Client: The target is a DUF2829 domain-containing protein from Bacillota: MFDIEKMRIVPMTLGKYFESRGWSVPYDLPKTTKGYKIENDAGLSSWMSYEEFRDRYKEYMGLSFSGALELLKQGCAVAREGWNGKGIFIVLQKPDANSKMTHPYIYIDTTELVTDSDLAPKDRVPWVASQTDLLAEDWVIVL

The starting nanobody, numbered sequentially along its chain, is: EVQLVESGGGLVQAGGSLRLSCVASGIDANLLLAAWYRQPPGNERDWVATILGRTIKYADSVKGRFTVSRDNAKNTLYLQMNSLEPEDTATYYCWDGLQNIWGQGTLVTVSS

In silico complex, binder last:
């Protein structure tokens, strides 16, 4: 499988990948396919569909938090498999010109929570990592 | 550093069959997103078929006659061409979409 700590992994569609490479997008391309741009430390770029990524990822028991943290720094969302499996994830927020926070921080996002209740609270709040979270090895990447 | 080499072209009579191969080599070479294109003599390059993962899409002009397959163990893309017509005469090119790299092409000539 691939070594996440040695790769830059950026979520984007296939069409966006072509644009990021400076290539014209062929009209036959399935350009809305979700996936990741993958770059190694030598600067060689490729792309992997969500389907292919999940097939490769099924061969692991999950990521350590060290691996999850590298994904967070790269702009990916991550989650614990034990967190319900859908709709709950953490993201690293980097400040911009409109931000009140002046330093990066990690927040937990429930705005896409899949639930039987349309009234369930959906929010973004600062994430406070527990010892259990930091030592867990069931971290997964979220699209 | 990915290289594509097509083979299997030649002269065939109308109604015949031909199988093209495209072997990918190089560091991290794969054919997850790959395609066949063809360039008829004196014309622009036309799309034939694309494979992305397990999904294959064909140009209308070749549906039912051409079949794409991939052998991941050999890093080889195939194009099986049946019921060939003179309009299929072209140089056929393999394309690696993830690296935007083309093979050298293999000539298919379909005689009446």
């Amino acid at each position: 499988m691939f070594d996440i700590e040695k790769m830059r992994i950026v979520p984007m569609t296939l069409g966006k990948y072509f644009e990021s490479r400076g290539w014209s997008v062929p009209y036959d391309l399935p350009k809305t396919t979700k996936g990741y741009k993958i770059e190694n430390d030598a600067g060689l770029s490729s792309w992997m569909s969500y389907e292919e990524f999940r097939d490769r990822y099924k061969e692991y028991m999950g990521l350590s938090f060290s691996g999850a943290l590298e994904l967070l720094k790269q702009g990916c969302a991550v989650a614990r498999e034990g967190w319900n499996g859908k709709g709950i994830f953490i993201v690293l927020q980097k400040p911009d010109a409109n931000s009140k926070m002046t330093h990066p921080y990690i927040y937990i996002d429930t705005t896409e929570l899949v639930t039987d209740s349309d009234l369930a609270p959906k929010d973004r709040v600062p994430w406070v990592a527990s010892q259990t979270d930091l030592l867990a090895e069931d971290w997964v990447i979220v699209l | 550093e990915v290289q594509l080499v097509e083979s299997g072209g030649g002269l065939v009579q109308a109604g015949g069959s031909l199988r093209l191969s495209c072997v990918a080599s190089g560091i991290d070479a794969n054919l997850l997103l790959a395609a066949w294109y063809r360039q008829p003599p004196g014309n622009e390059r036309d799309w034939v078929a694309t494979i992305l993962g397990r999904t294959i899409k064909y140009a209308d002009s070749v549906k039912g006659r051409f079949t794409v397959s991939r052998d991941n163990a050999k890093n080889t893309l195939y194009l099986q061409m049946n019921s060939l017509e003179p309009e299929d005469t072209a140089t056929y090119y393999c394309w690696d979409g993830l690296q935007n790299i083309w093979g050298q092409g293999t000539l298919v000539t379909v005689s009446s």

Consultant: The structures and binding effects here may be plausible, but all are computed rather than measured.

Client: What does the first round, L32Y in the binder's CDR1, do?

Consultant: It is predicted to improve binding and becomes the running best. Leucine lies against target M48 and E52. Tyrosine keeps E52, trades M48 for target W47 and hydrogen-bonds to target S49, so its reach may suit this partly polar patch.

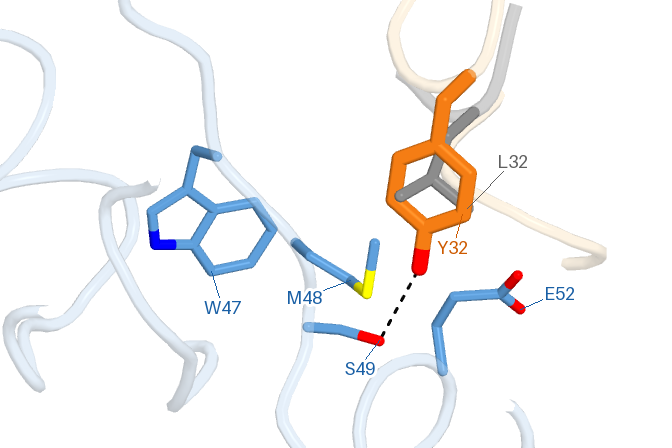
L32Y beside target W47, M48, S49 and E52, with the old side chain gray, the new one orange and target residues blue. Throughout, dashed lines are the polar contacts of just the one model drawn; the description keeps to bonds found in a majority of the models.

Client: What about adding D28L and N30S, both in CDR1?

Consultant: The pair outperforms in silico and is carried forward. Binder D28 only grazes target N40 and L44, whereas leucine settles against target F2 and L44. Position 30 makes no lasting contact either way. The hydrophobic packing is the likelier cause, though the mutations are not separated.

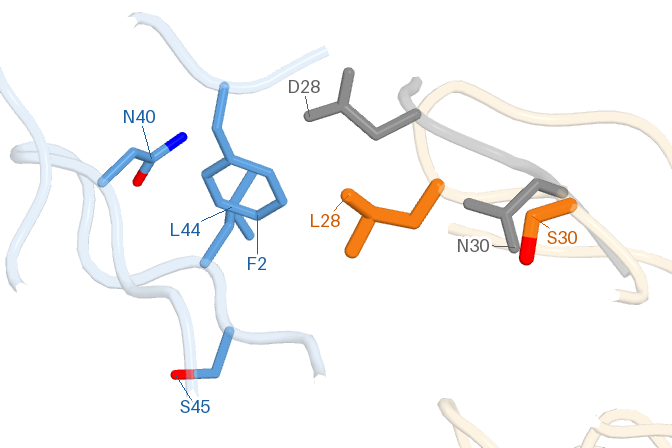
D28L and N30S with target F2, N40, L44 and S45.

Client: How does L33D, in the same loop, fare?

Consultant: It is expected to reduce affinity sharply. Binder L33 nestles among target L14, F18 and L29, and with aspartate no reliable binding arrangement emerges. Burying a charge in that greasy cluster is probably costly.

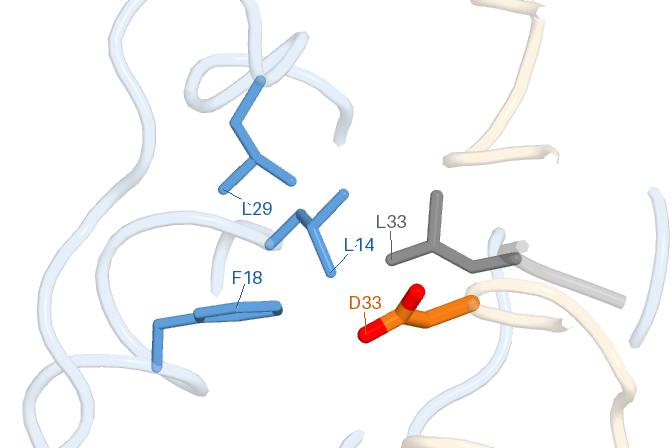
L33D with target L14, F18 and L29.

Client: And G97F in CDR3?

Consultant: This mutation underperforms badly in silico. Glycine just brushes target F18 and W23, and the phenylalanine variant cannot be placed with confidence. There may be no room for a ring.

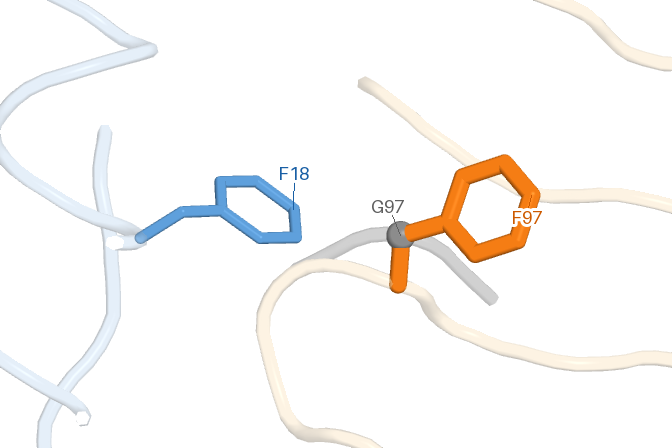
G97F near target F18.

Client: What happens with T50G in CDR2 and N100S in CDR3?

Consultant: Together they are predicted to impair binding severely. Binder T50 has no consistent target contact, while N100 rests on target W23. The variant's docking is uncertain, and neither mutation can be singled out.

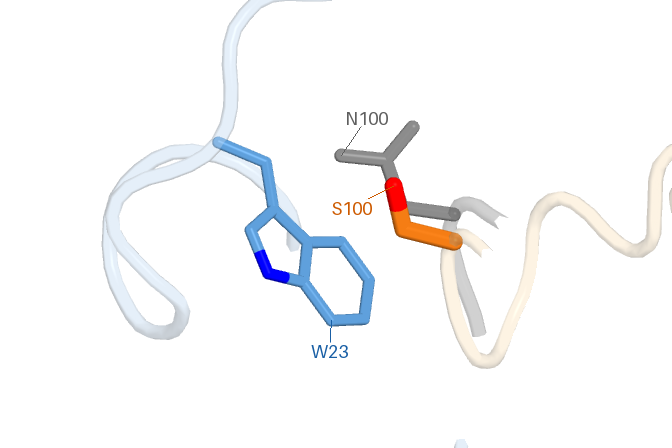
N100S near target W23.

Client: Suppose CDR1 takes L33F and CDR3 takes W95V?

Consultant: Expected affinity falls steeply. In the running best, L33 meets target L14, F18 and L29, and W95 covers target F18 and P26. The variant finds no dependable fit, perhaps because enlarging one side chain and shrinking the other spoils their shared packing around F18.

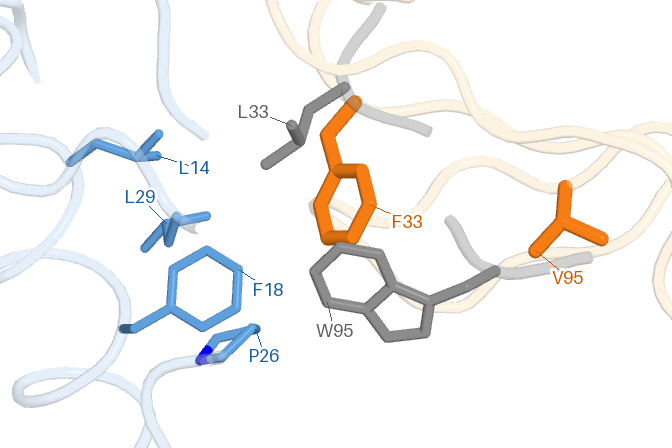
L33F and W95V with target L14, F18, P26 and L29.

Client: Where does L52D in CDR2 lead?

Consultant: To much weaker predicted binding. Leucine presses against target P30 and T33, and the aspartate variant has no well-defined placement. A short, charged side chain is presumably a poor substitute for that nonpolar surface.

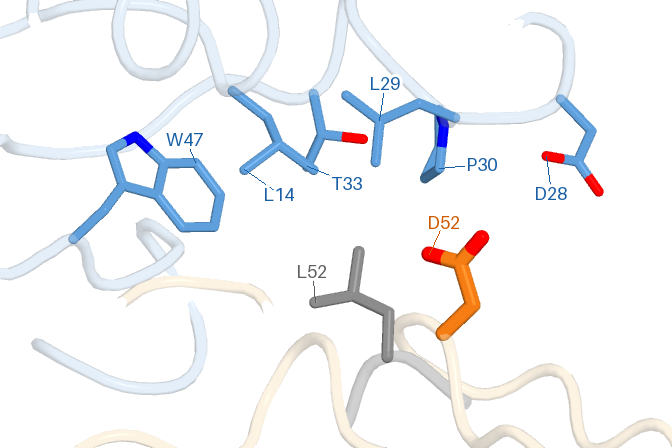
L52D with target L29, P30, T33 and their neighbors.

Client: What comes of L98N in CDR3?

Consultant: It underperforms heavily in silico. The backbone hydrogen bond to target Y17 survives, but packing on target W47 gives way to hydrogen bonds with target S46 and the W47 backbone. Binder L33 also loses target F18. The new bonds apparently cannot repay the lost hydrophobic contact.

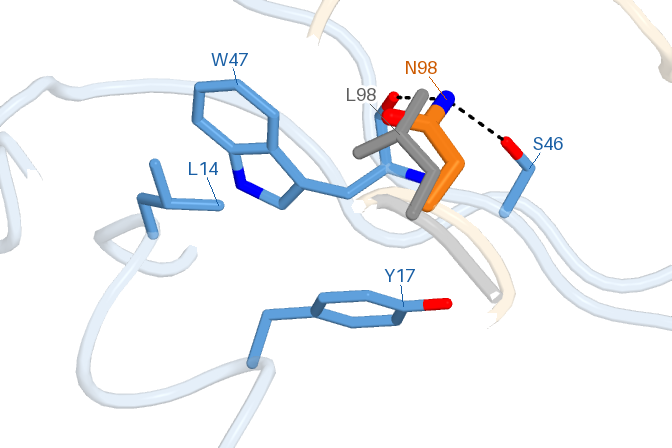
L98N with target L14, Y17, S46 and W47.

Client: How about L28D with Y32I in CDR1?

Consultant: That combination is expected to reduce affinity greatly. It removes the leucine touching target F2 and L44 and the tyrosine touching target S49 and E52, leaving no trustworthy model of the complex. Either loss could matter.

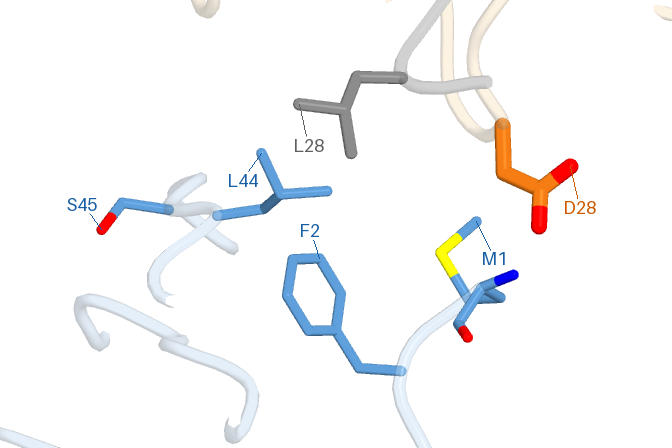
L28D, with the variant overlaid on the earlier design's pose, near target M1, F2, L44 and S45.

Client: And L33F by itself?

Consultant: Predicted binding is strongly impaired, even with binder W95 intact. Leucine's fit among target L14, F18 and L29 is replaced by an unresolved arrangement. Since both aspartate and phenylalanine fare poorly, this site seems to select for shape as well as hydrophobicity.

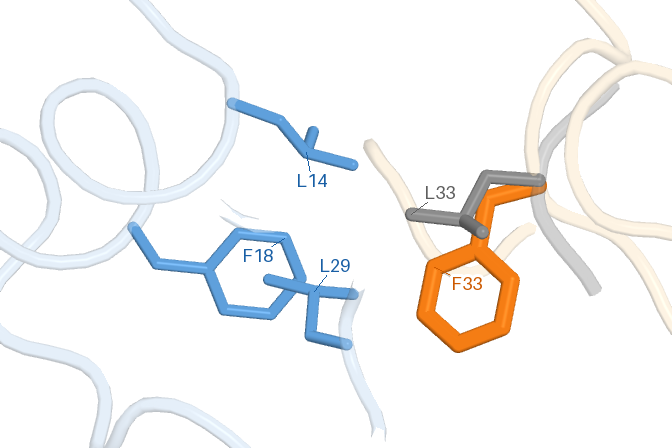
L33F with target L14, F18 and L29.

Client: What does Y32M do in CDR1?

Consultant: It is expected to enhance affinity, and joins L28 and S30 in the running best. Methionine stays against target E52 but gives up tyrosine's packing and hydrogen bond with target S49. That bond is evidently dispensable, though the contacts don't explain the gain.

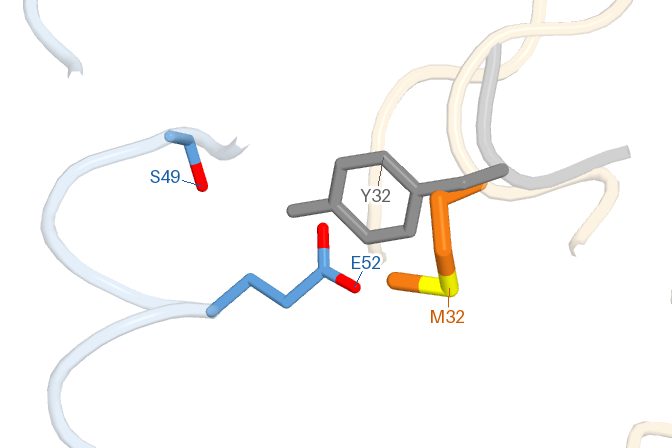
Y32M with target S49 and E52.

Client: From there, what about M32Q in CDR1 plus G97A in CDR3?

Consultant: The pair underperforms by a wide margin in silico. Glutamine still lies against target E52, alanine adds a faint touch of target L29 to those of F18 and W23, and binder Y37 gains a hydrogen bond to target D28. Nothing in those contacts accounts for the drop.

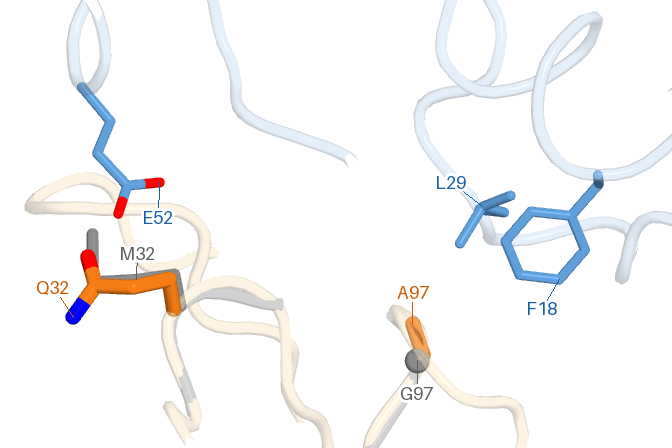
G97A and M32Q with target F18, L29 and E52.

Client: How do L28Y in CDR1 and N100F in CDR3 work together?

Consultant: They are predicted to impair binding drastically. Binder L28 sits on target F2 and N100 on target W23, but with both rings introduced the nanobody has no convincing position. Crowding is possible, although the round cannot say where.

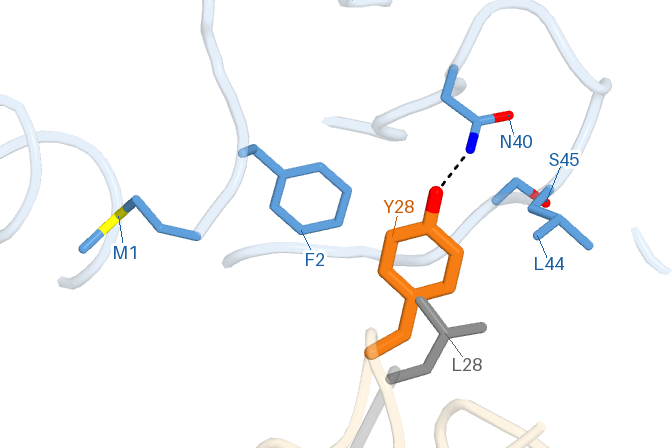
L28Y with target M1, F2, N40, L44 and S45.

Client: What if G97A comes alone?

Consultant: It underperforms in silico, though less than it does with M32Q. Alanine skims target F18 and W23 just as glycine does, so the cost may lie in tight space or backbone shape. The comparison also suggests that glutamine at 32 adds a penalty in the earlier pair.

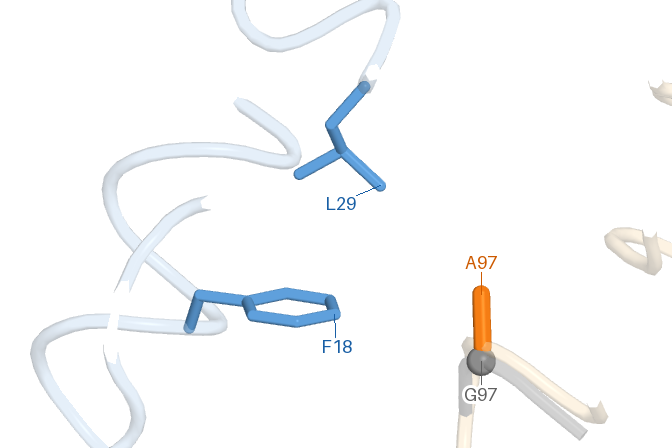
G97A with target F18 and L29.

Client: And Q99W, further along CDR3?

Consultant: A large reduction in affinity is expected. Glutamine hydrogen-bonds to the backbone of target S45, whereas tryptophan only glances off target W23, S45 and S46. A directed polar contact seems to be exchanged for bulk with nowhere to settle.

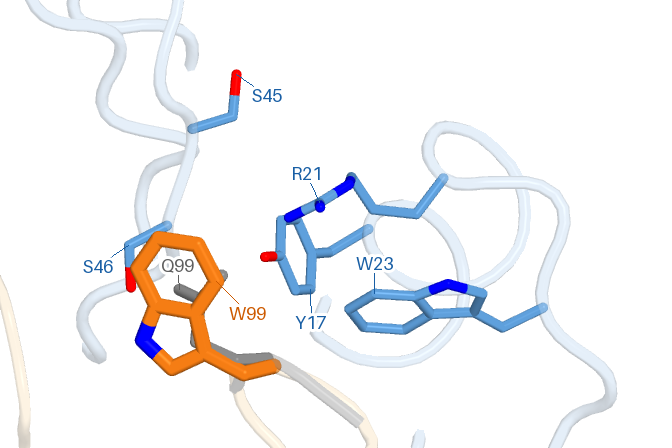
Q99W with target Y17, R21, W23, S45 and S46.

Client: What is the result of N100Y next door?

Consultant: Predicted binding is essentially unchanged, so the running best keeps asparagine. Tyrosine preserves the contact with target W23 and also reaches target F18. A ring is tolerated here, but the extra packing brings no clear benefit.

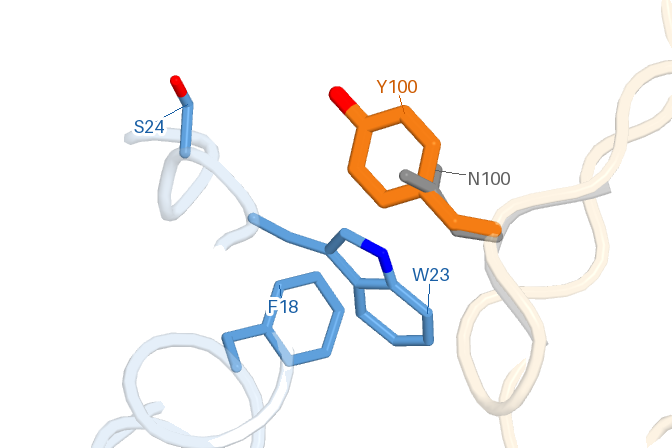
N100Y with target F18, W23 and S24.

Client: How does I27V in CDR1 fare alongside N100S in CDR3?

Consultant: This round is predicted to impair binding. Isoleucine hardly reaches target M1, while valine packs against target L44, and serine retains target W23. Binder L28 gains target S45, but framework W47 loses target D28 and binder L52 loses target T33. The nanobody may shift toward CDR1's patch at the expense of the others.

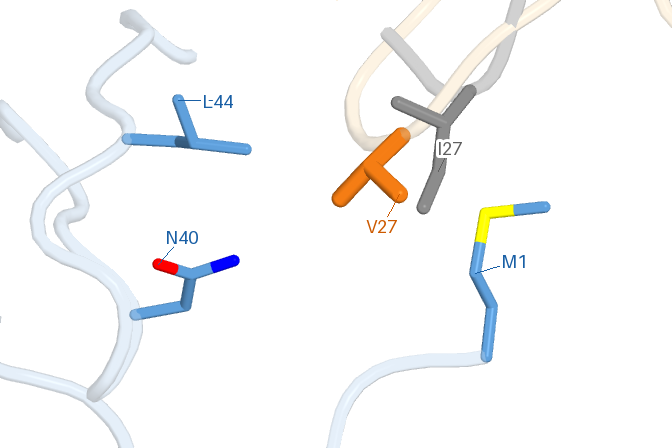
I27V with target M1, N40 and L44.

Client: And L52V in CDR2 with G97P in CDR3?

Consultant: In silico, they fall far short of the running best. Valine keeps target P30 but not T33, and proline leans on target L29 in place of glycine's light touch on F18 and W23. Binder L28 gains target S45 and S46, and binder S30 hydrogen-bonds to target E52. However, binder W47 loses target D28 and binder W95 loses target F18, which plausibly outweighs those additions.

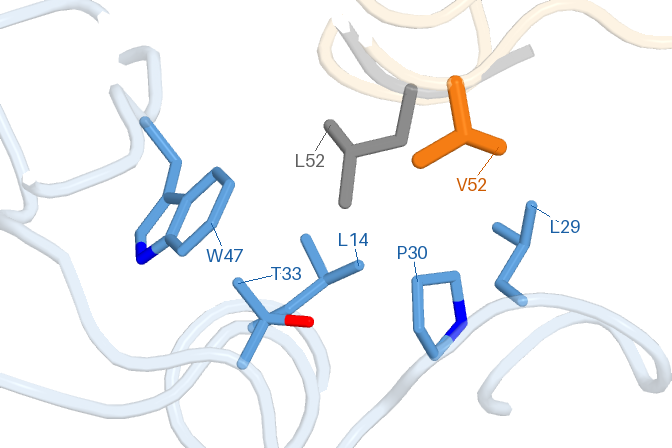
L52V with target L14, L29, P30, T33 and W47.

Client: Which design is best overall?

Consultant: The one carrying D28L, N30S and L32M relative to the start. It is predicted to bind far better than the starting nanobody, with moderate confidence in its modelled interface.

Its sequence is: EVQLVESGGGLVQAGGSLRLSCVASGILASLMLAAWYRQPPGNERDWVATILGRTIKYADSVKGRFTVSRDNAKNTLYLQMNSLEPEDTATYYCWDGLQNIWGQGTLVTVSS

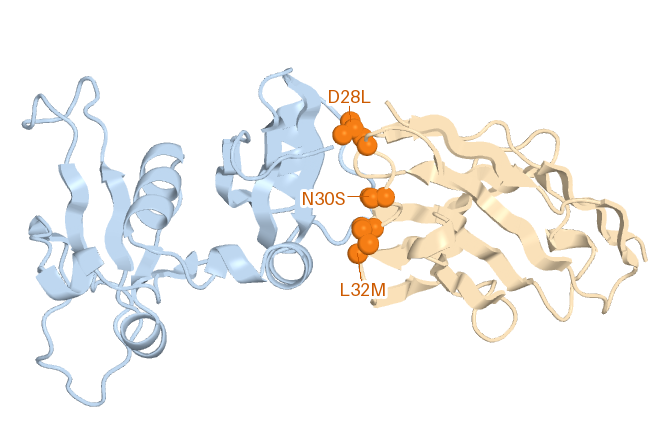
The final complex, with the target pale blue, the binder pale orange and side chains that differ from the start as orange spheres.

Client: So what does this target want from a binder?

Consultant: The predictions favor closely fitted hydrophobic side chains: binder L33 among target L14, F18 and L29, binder L52 on target P30 and T33, and binder L98 on target W47. Binder W95 on target F18 and P26, and framework W47 on target D28, also look worth keeping, though neither is changed alone. Hydrogen bonds run from the binder's L98 backbone to target Y17 and from binder Q99 to the target's S45 backbone.

In CDR1, they favor leucine at 28 against target F2, introduced together with serine at 30, and methionine at 32 against target E52. Binder position 97 does best as glycine, while 100 accepts asparagine or tyrosine against target W23.

They argue against charge at binder positions 33 and 52, large rings at 33, 97 and 99, and giving up the hydrophobic packing at 98 for extra hydrogen bonds.